# Design review: a minibinder against a clostridial zinc D-Ala-D-Ala carboxypeptidase

The target is a zinc D-Ala-D-Ala carboxypeptidase from Clostridia.

Target sequence: MVHPELLRKLEALRNVVGAPVYITSGYRCADHNKACGGVENSYHTFGMAADIYSDEKNVYELAEIAENVGFDGIGIYPGQGFVHVDVRGYQARWEG

Starting binder, 65 residues: QRYKKMTKEEMIKILEDDPEKLAKLKEIIDKYGDKYELVLRKNRISGNWVVLIFKNGILVGFMRV

The predicted pose of the binder on its target:
């Protein structure tokens, strides 16, 4: 079940990016030594988080857009090439 | 995050000590201020000052100053 607020903010992010935004999950979480732990993984389980990337925006540009859209949790994973976004109800910012 | 409306004067005061950014802010206000709600924020990820552009409570774009 995906949280409606997550969907609304993902749609807003996609509209601002103006190009496809891809969701990557599961596989990267299982195969990356740092992407699969802690509180961020719990939000994925609850349908409140997504790991995203774009062919048109690098992870830092995408994270800036996510901040402007108003995602609560934003984590940048430059080595894995994605940004974690979530709707946890309080702000969190990190780089992994 | 929820949109909070800002007046032109509030935005100008934030950038009053930076003439280049203030000039760009004024251009954005002139172009979008009549039809959109504008919010000036410092983006904590990039460190850029940005003007968020809303229509009917929905973010439709932003511009860096």
């Amino acid at each position: 079940m995906v949280h409606p607020e997550l969907l609304r903010k993902l749609e807003a992010l996609r509209n601002v990016v103006g190009a496809p935004v891809y969701i990557t999950s599961g596989y990267r979480c299982a195969d990356h030594n740092k992407a699969c732990g802690g509180v961020e993984n719990s939000y994925h389980t609850f349908g409140m988080a997504a790991d995203i990337y774009s062919d048109e925006k690098n992870v830092y540009e995408l994270a800036e857009i996510a901040e402007n859209v108003g995602f609560d949790g934003i984590g940048i994973y430059p080595g894995q090439g994605f940004v974690h976004v979530d709707v946890r109800g309080y702000q969190a910012r990190w780089e992994g | 995050q929820r949109y909070k409306k800002m007046t032109k004067e509030e935005m100008i005061k934030i950038l009053e000590d930076d003439p280049e950014k203030l000039a760009k802010l004024k251009e954005i206000i002139d172009k979008y201020g009549d039809k959109y709600e504008l919010v000036l924020r410092k983006n904590r990820i990039s460190g850029n000052w940005v003007v968020l552009i809303f229509k009917n409570g929905i973010l439709v774009g932003f511009m860096r100053v």

The site centres on a target helix carrying A63, E64, I65, E67, N68 and V69. Together with V16 from another helix, it offers nonpolar surface beside acidic and amide side chains. Target K9, G70, D72, I74, Q91 and R93 lie around this centre. The binder meets the site with three strands and nearby loops.

All structures and binding outcomes here are predictions, with no experimental measurements behind them. Each mutant is made from and compared with the incumbent, the best design so far.

## 1. R2N + F54L + F62W

Binder F62, on strand 3, rests against target V16, E64, I65 and N68. Loop residue R2 and strand 2 residue F54 of the binder make no lasting contact. Introducing these edits greatly decreases predicted affinity, and the starting design stays. The mutant cannot be placed reliably on the target. F62W is the natural suspect, being the only edit at a contact, but this mutant does not isolate it.

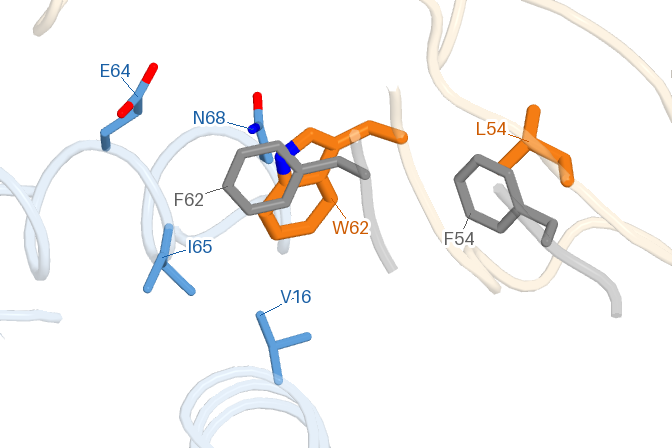
Binder F62W and F54L with target V16, E64, I65 and N68; old side chains are gray, new ones orange and target residues blue. Dashes in these pictures mark polar contacts in a single prediction; a bond that most other predictions lack is treated as absent in the text.

## 2. F62W

This edit alone enlarges the binder ring that lies against target V16, E64, I65 and N68. Where F62W is made, predicted affinity falls, so the edit is dropped. No dependable binding geometry emerges. Tryptophan keeps the aromatic character, which suggests that its larger indole has an unsuitable shape for this surface.

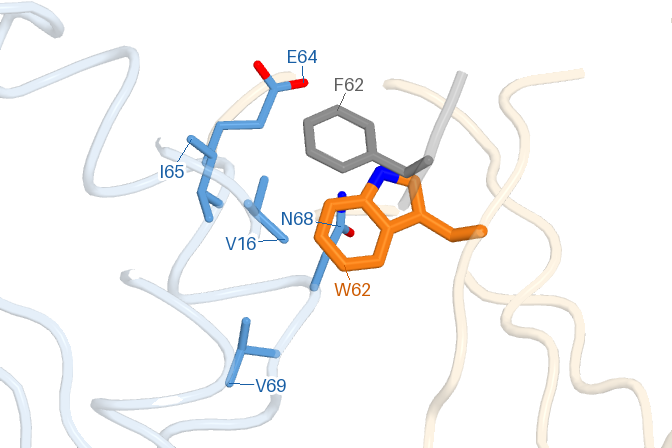
Binder F62W with target V16, E64, I65, N68 and V69.

## 3. Q1N + F62V

The binder's terminal Q1 grazes target K9, V69 and G70, while F62 covers the patch around target V16 and I65. After Q1N + F62V, the binder is predicted to hold on far more loosely than the incumbent, which stays. Its placement is uncertain. A short, branched valine probably cannot cover what the ring covers, though Q1N may contribute.

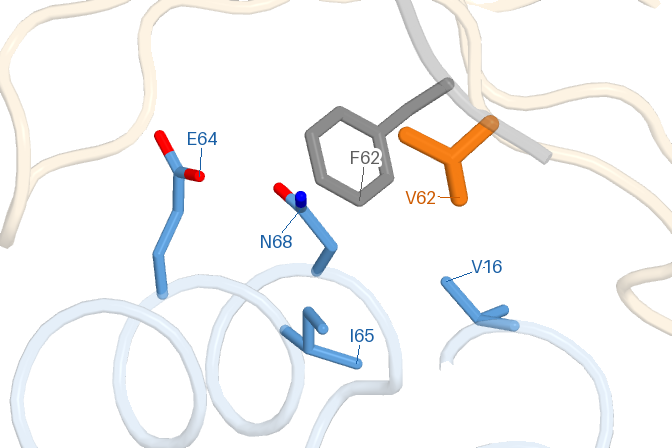
Binder F62V with target V16, E64, I65 and N68.

## 4. R2N + I28V + F62W

Binder R2 and I28, the latter in helix 2, have no regular partners on the target; F62 lies on the V16 and I65 patch. The predicted call on this combination is worse, and it is set aside. The new contacts cannot be assigned. The outcome resembles that of F62W alone, so the added edits appear unable to make up for tryptophan.

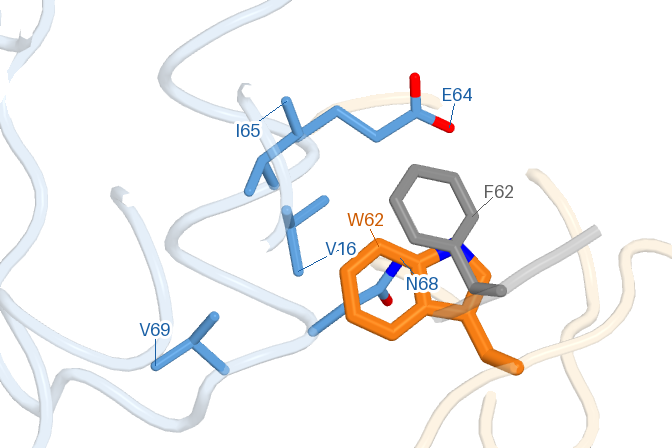
Binder F62W beside target V16, E64, I65, N68 and V69.

## 5. Q1M + I45F + F62Y

Binder loop residue I45 nestles against target A63, E67, I74 and R93. Binder Q1 skims the site's edge, and F62 lies against the central helix. Introducing these edits decreases computed affinity, and none is kept. The bound arrangement is unresolved. Phenylalanine might crowd the loop's contact, or tyrosine's hydroxyl might lack a partner, but the effects cannot be separated.

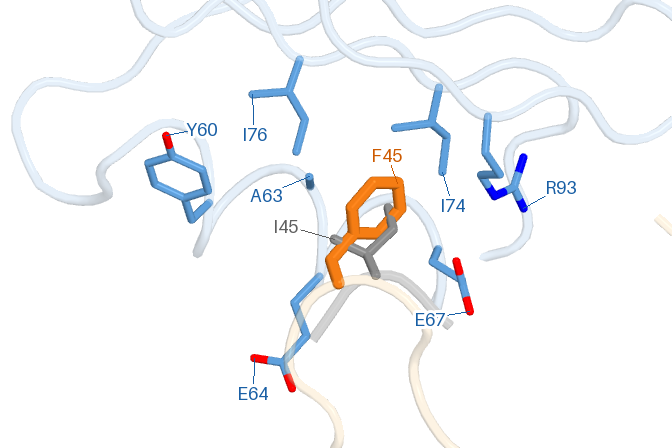
Binder I45F with target Y60, A63, E64, E67, I74, I76 and R93.

## 6. R44K + S46A + R64Y

In the binder loop, R44 hydrogen-bonds to target Q91 and S46 to target E64. Binder R64, on strand 3, forms a salt bridge with that same glutamate. Where these edits are made, expected affinity drops, and the incumbent stands. No trustworthy complex is obtained. Alanine lacks the hydroxyl and tyrosine the positive charge, so poorer pairing with target E64 is a plausible cause.

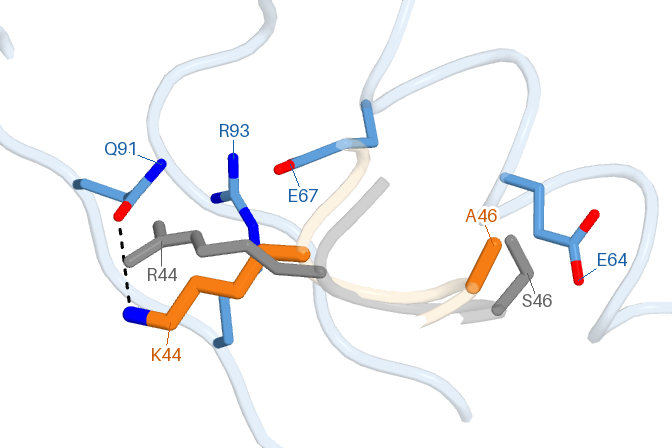
Binder R44K and S46A with target E64, E67, Q91 and R93.

## 7. R44I + L59I + F62L

Binder R44 bonds to target Q91. On strand 3, L59 touches target V16, N68 and V69, next to the surface covered by binder F62. After these edits, the modelled hold is far looser than the incumbent's, and they are discarded. The mutant has no well-defined position on the target. Both strand edits preserve hydrophobicity, hinting that shape matters too, although losing the arginine could also explain the drop.

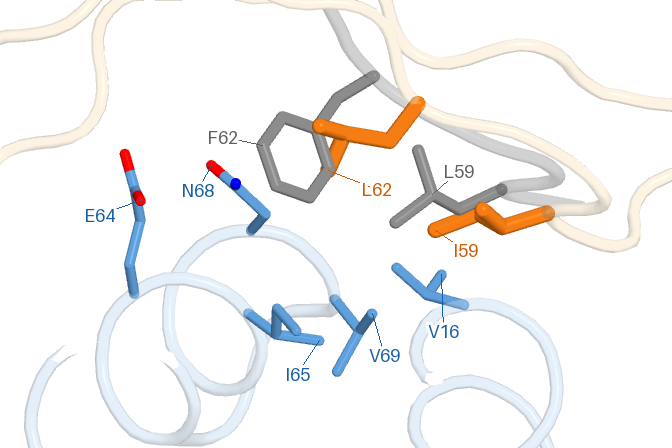
Binder F62L and L59I with target V16, E64, I65, N68 and V69.

## 8. R2N + I28V + L40V

Binder R2 sits in the terminal loop, I28 in helix 2 and L40 in strand 1, and none consistently reaches the target. The predicted call is better, making this mutant the incumbent. Binder N2 now brushes target K9, V69 and G70, while neither valine engages the target. Such light contact hardly explains the gain. Removing a positive charge near target K9 may help, as may altered packing within the binder.

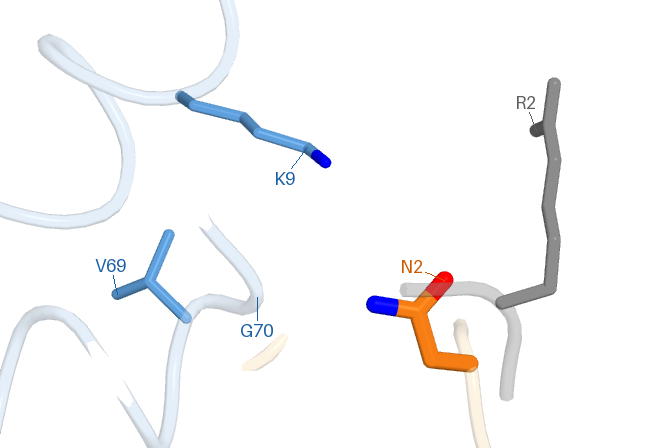
Binder R2N with target K9, V69 and G70.

## 9. N43S + L59P

Binder N43, on strand 1, lies against target E64 and E67 and hydrogen-bonds to the E64 backbone and to N68. Binder L59 touches target V16, N68 and V69. Introducing the pair sharply decreases predicted affinity, so neither is kept. The new interface cannot be read with confidence. Serine may be too short for asparagine's bonds, and proline, lacking a backbone NH, may distort strand 3.

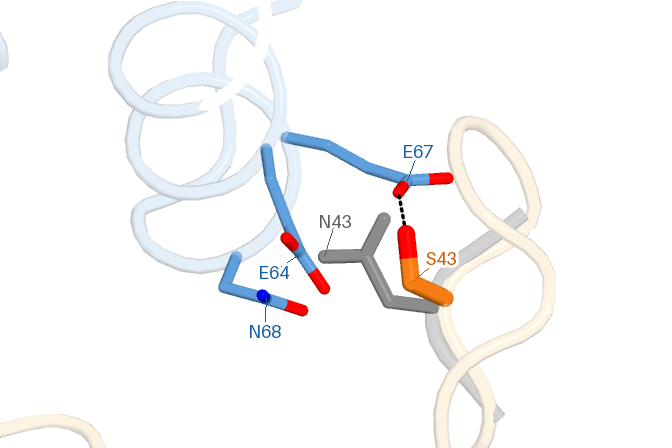
Binder N43S with target E64, E67 and N68.

## 10. E37D + G61K

Binder E37, on strand 1, has no persistent target contact, and G61, on strand 3, only grazes target V16. Where E37D + G61K is made, predicted affinity climbs, and both edits join the incumbent. D37 still has no partner on the target and K61 still only grazes it, so the contacts leave the gain unexplained. Replacing a flexible glycine might steady the strand, but neither edit is tested alone.

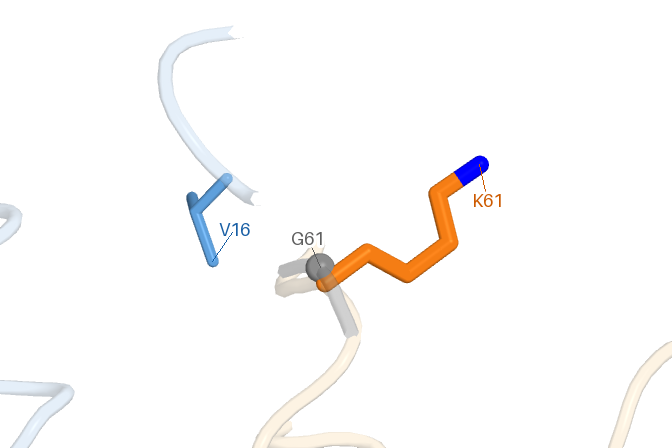
Binder G61K with target V16.

## 11. Q1R + R41K + R64Q

In the incumbent, Q1 lightly touches target K9, strand 1 residue R41 hydrogen-bonds to the backbone of target E67, and R64 pairs with target E64. After these edits, the binder is expected to hold on more loosely than the incumbent, which stays. Binder R1 meets target G70 and forms a salt bridge with D72, and binder K41 forms one with target E67, but Q64 loses contact. The new charge pairs apparently do not repay what is lost.

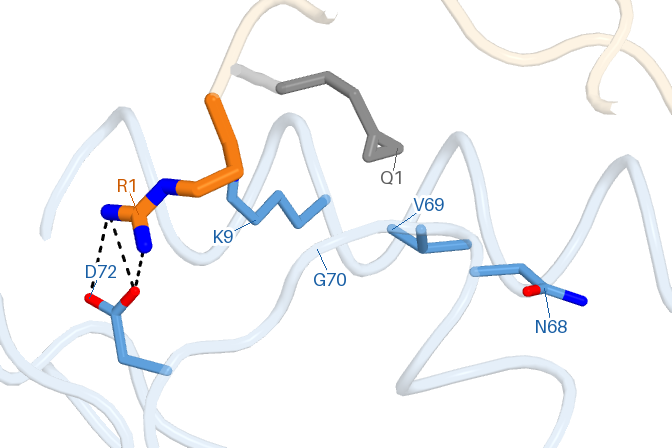
Binder Q1R with target K9, N68, V69, G70 and D72.

## 12. Q1M + R41Q

Binder Q1 skims target K9, and R41 bonds to the backbone of target E67. The computed call is worse, and the pair is dropped. Binder M1 makes only glancing contact with target K9 and G70, as does Q41 with target N68. The lost backbone bond is a likely cost. Both replacements of binder R41 give it up, though neither is made in isolation.

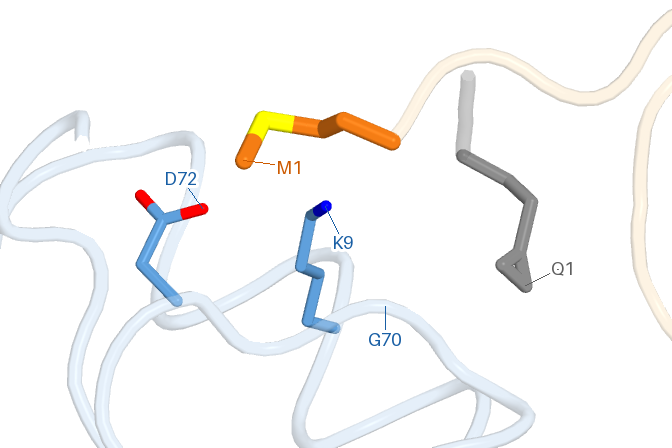
Binder Q1M with target K9, G70 and D72, the old binder overlaid on the new pose.

## 13. L59M

Binder L59 sets its branched side chain against target V16, N68 and V69. Introducing L59M decreases predicted affinity, so leucine stays. Methionine touches the same residues, while elsewhere binder R44 loses its hydrogen bond to target Q91. The more flexible side chain may fit less snugly and shift how the binder sits.

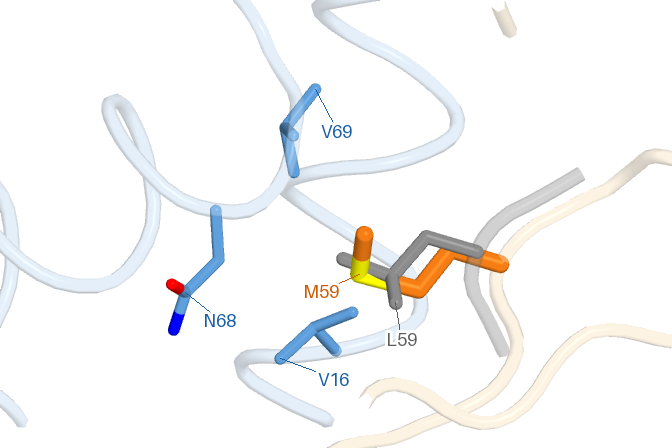
Binder L59M with target V16, N68 and V69.

## 14. V60Q + R64Q

On binder strand 3, V60 just reaches target V16 and R64 forms the salt bridge with target E64. Where both become glutamine, modelled affinity falls steeply, and the incumbent stands. Q60 keeps the faint contact, but Q64 disengages. As in mutant 11, losing the salt bridge probably hurts. Giving up valine, which favors strands, may add to the cost.

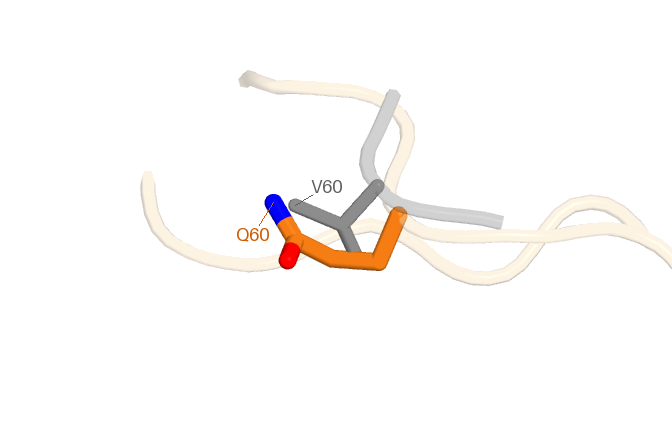
Binder V60Q, with no target residue near enough to draw.

## 15. F54L

Binder F54, on strand 2, has no sustained contact with the target. After F54L, the binder is predicted to hold on more tightly than the incumbent and replaces it. Leucine also stays off the target, but binder Y3 gains hydrogen bonds to the backbone of target E67 and N68. The smaller side chain may let the terminal loop settle closer. This edit also appears in mutant 1, so a losing combination can contain an edit that helps in another setting.

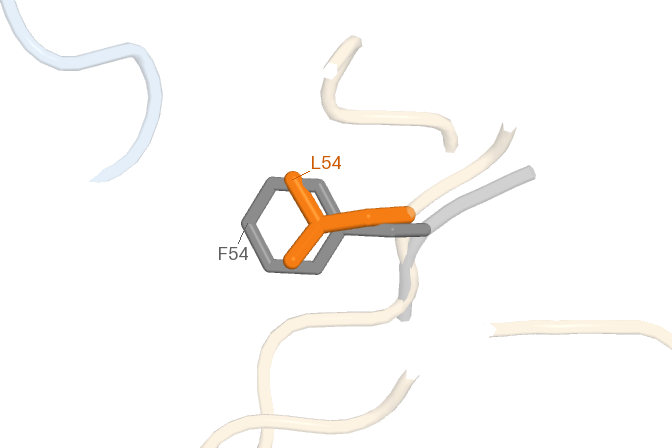
Binder F54L, with no target residue near enough to draw.

## 16. R44I + F62M

Binder R44 hydrogen-bonds to target Q91, and F62 covers target V16, E64, I65 and N68. The predicted call is far worse, and neither edit is kept. Binder I44 now leans on target E67, and M62 retains the ring's neighbors. Binder R41 gains a hydrogen bond to target N68 and N43 gains one to target E67, while Y3 loses its bond to the E67 backbone. Methionine may reach the same surface without matching a flat ring's fit, and the lost bonds may matter too.

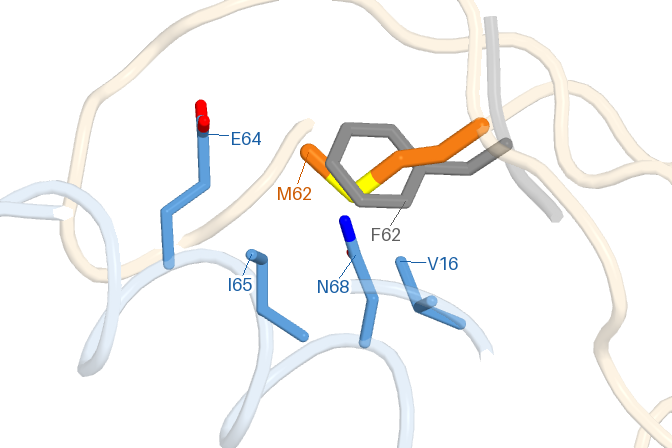
Binder F62M with target V16, E64, I65 and N68.

## 17. F62K

This edit puts a flexible, charged chain in place of the binder ring that contacts target V16, E64, I65 and N68. Introducing F62K greatly decreases predicted affinity, and the incumbent is retained. No reliable bound structure results. Lysine could in principle pair with target E64, but it probably covers the nonpolar V16 and I65 poorly, and burying its charge would be costly.

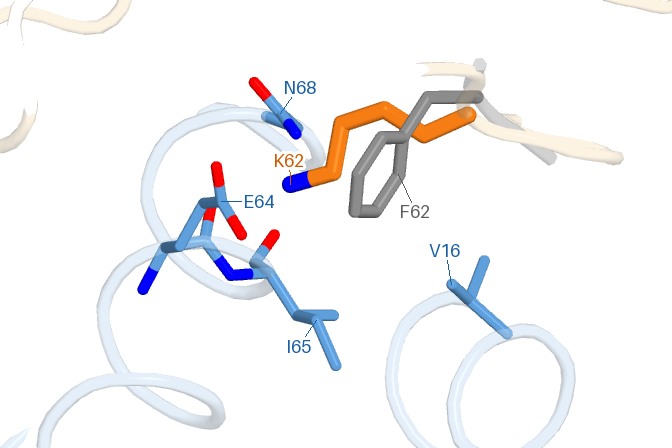
Binder F62K with target V16, E64, I65 and N68, the mutant overlaid on the earlier design's pose.

## The resulting design and what the target wants

The best design overall is mutant 15, which carries R2N + I28V + E37D + L40V + F54L + G61K. It is predicted to bind far better than the start, and its interface is modelled with confidence.

Final sequence: QNYKKMTKEEMIKILEDDPEKLAKLKEVIDKYGDKYDLVVRKNRISGNWVVLILKNGILVKFMRV

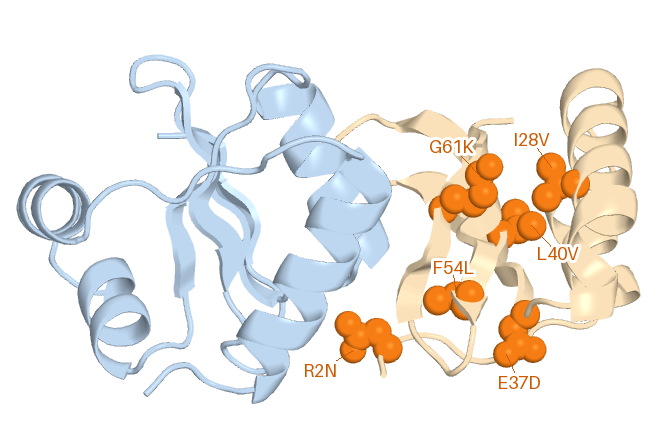
The whole final complex, with the target pale blue, the binder pale orange and side chains that differ from the start as orange spheres.

The predictions favor phenylalanine at binder position 62 and leucine at 59, covering target V16, I65, N68 and V69. Single edits support both choices, and every mutant that replaces F62 fares worse. Binder I45, against target A63 and I74, and L52, against target N68, supply further aliphatic packing, though neither is tested alone.

Around that packing, the predictions favor hydrogen-bond donors and positive charges facing the acidic helix. Binder S46, N48 and R64 engage target E64, and binder N43 bonds to its backbone and to target N68. In the final design, binder R41 forms a salt bridge with target E67, R44 reaches target Q91, and N2 and Y3 bond to the target backbone at G70, E67 and N68. Support for these polar residues comes from modelled contacts and combined edits, so their individual value is less certain.

The changes to avoid are resizing or charging binder position 62, replacing L59, and removing the partners of target E64, even in exchange for salt bridges elsewhere. The predicted gains all come from positions with little or no direct contact, which favors preserving the central interface and adjusting the binder around it.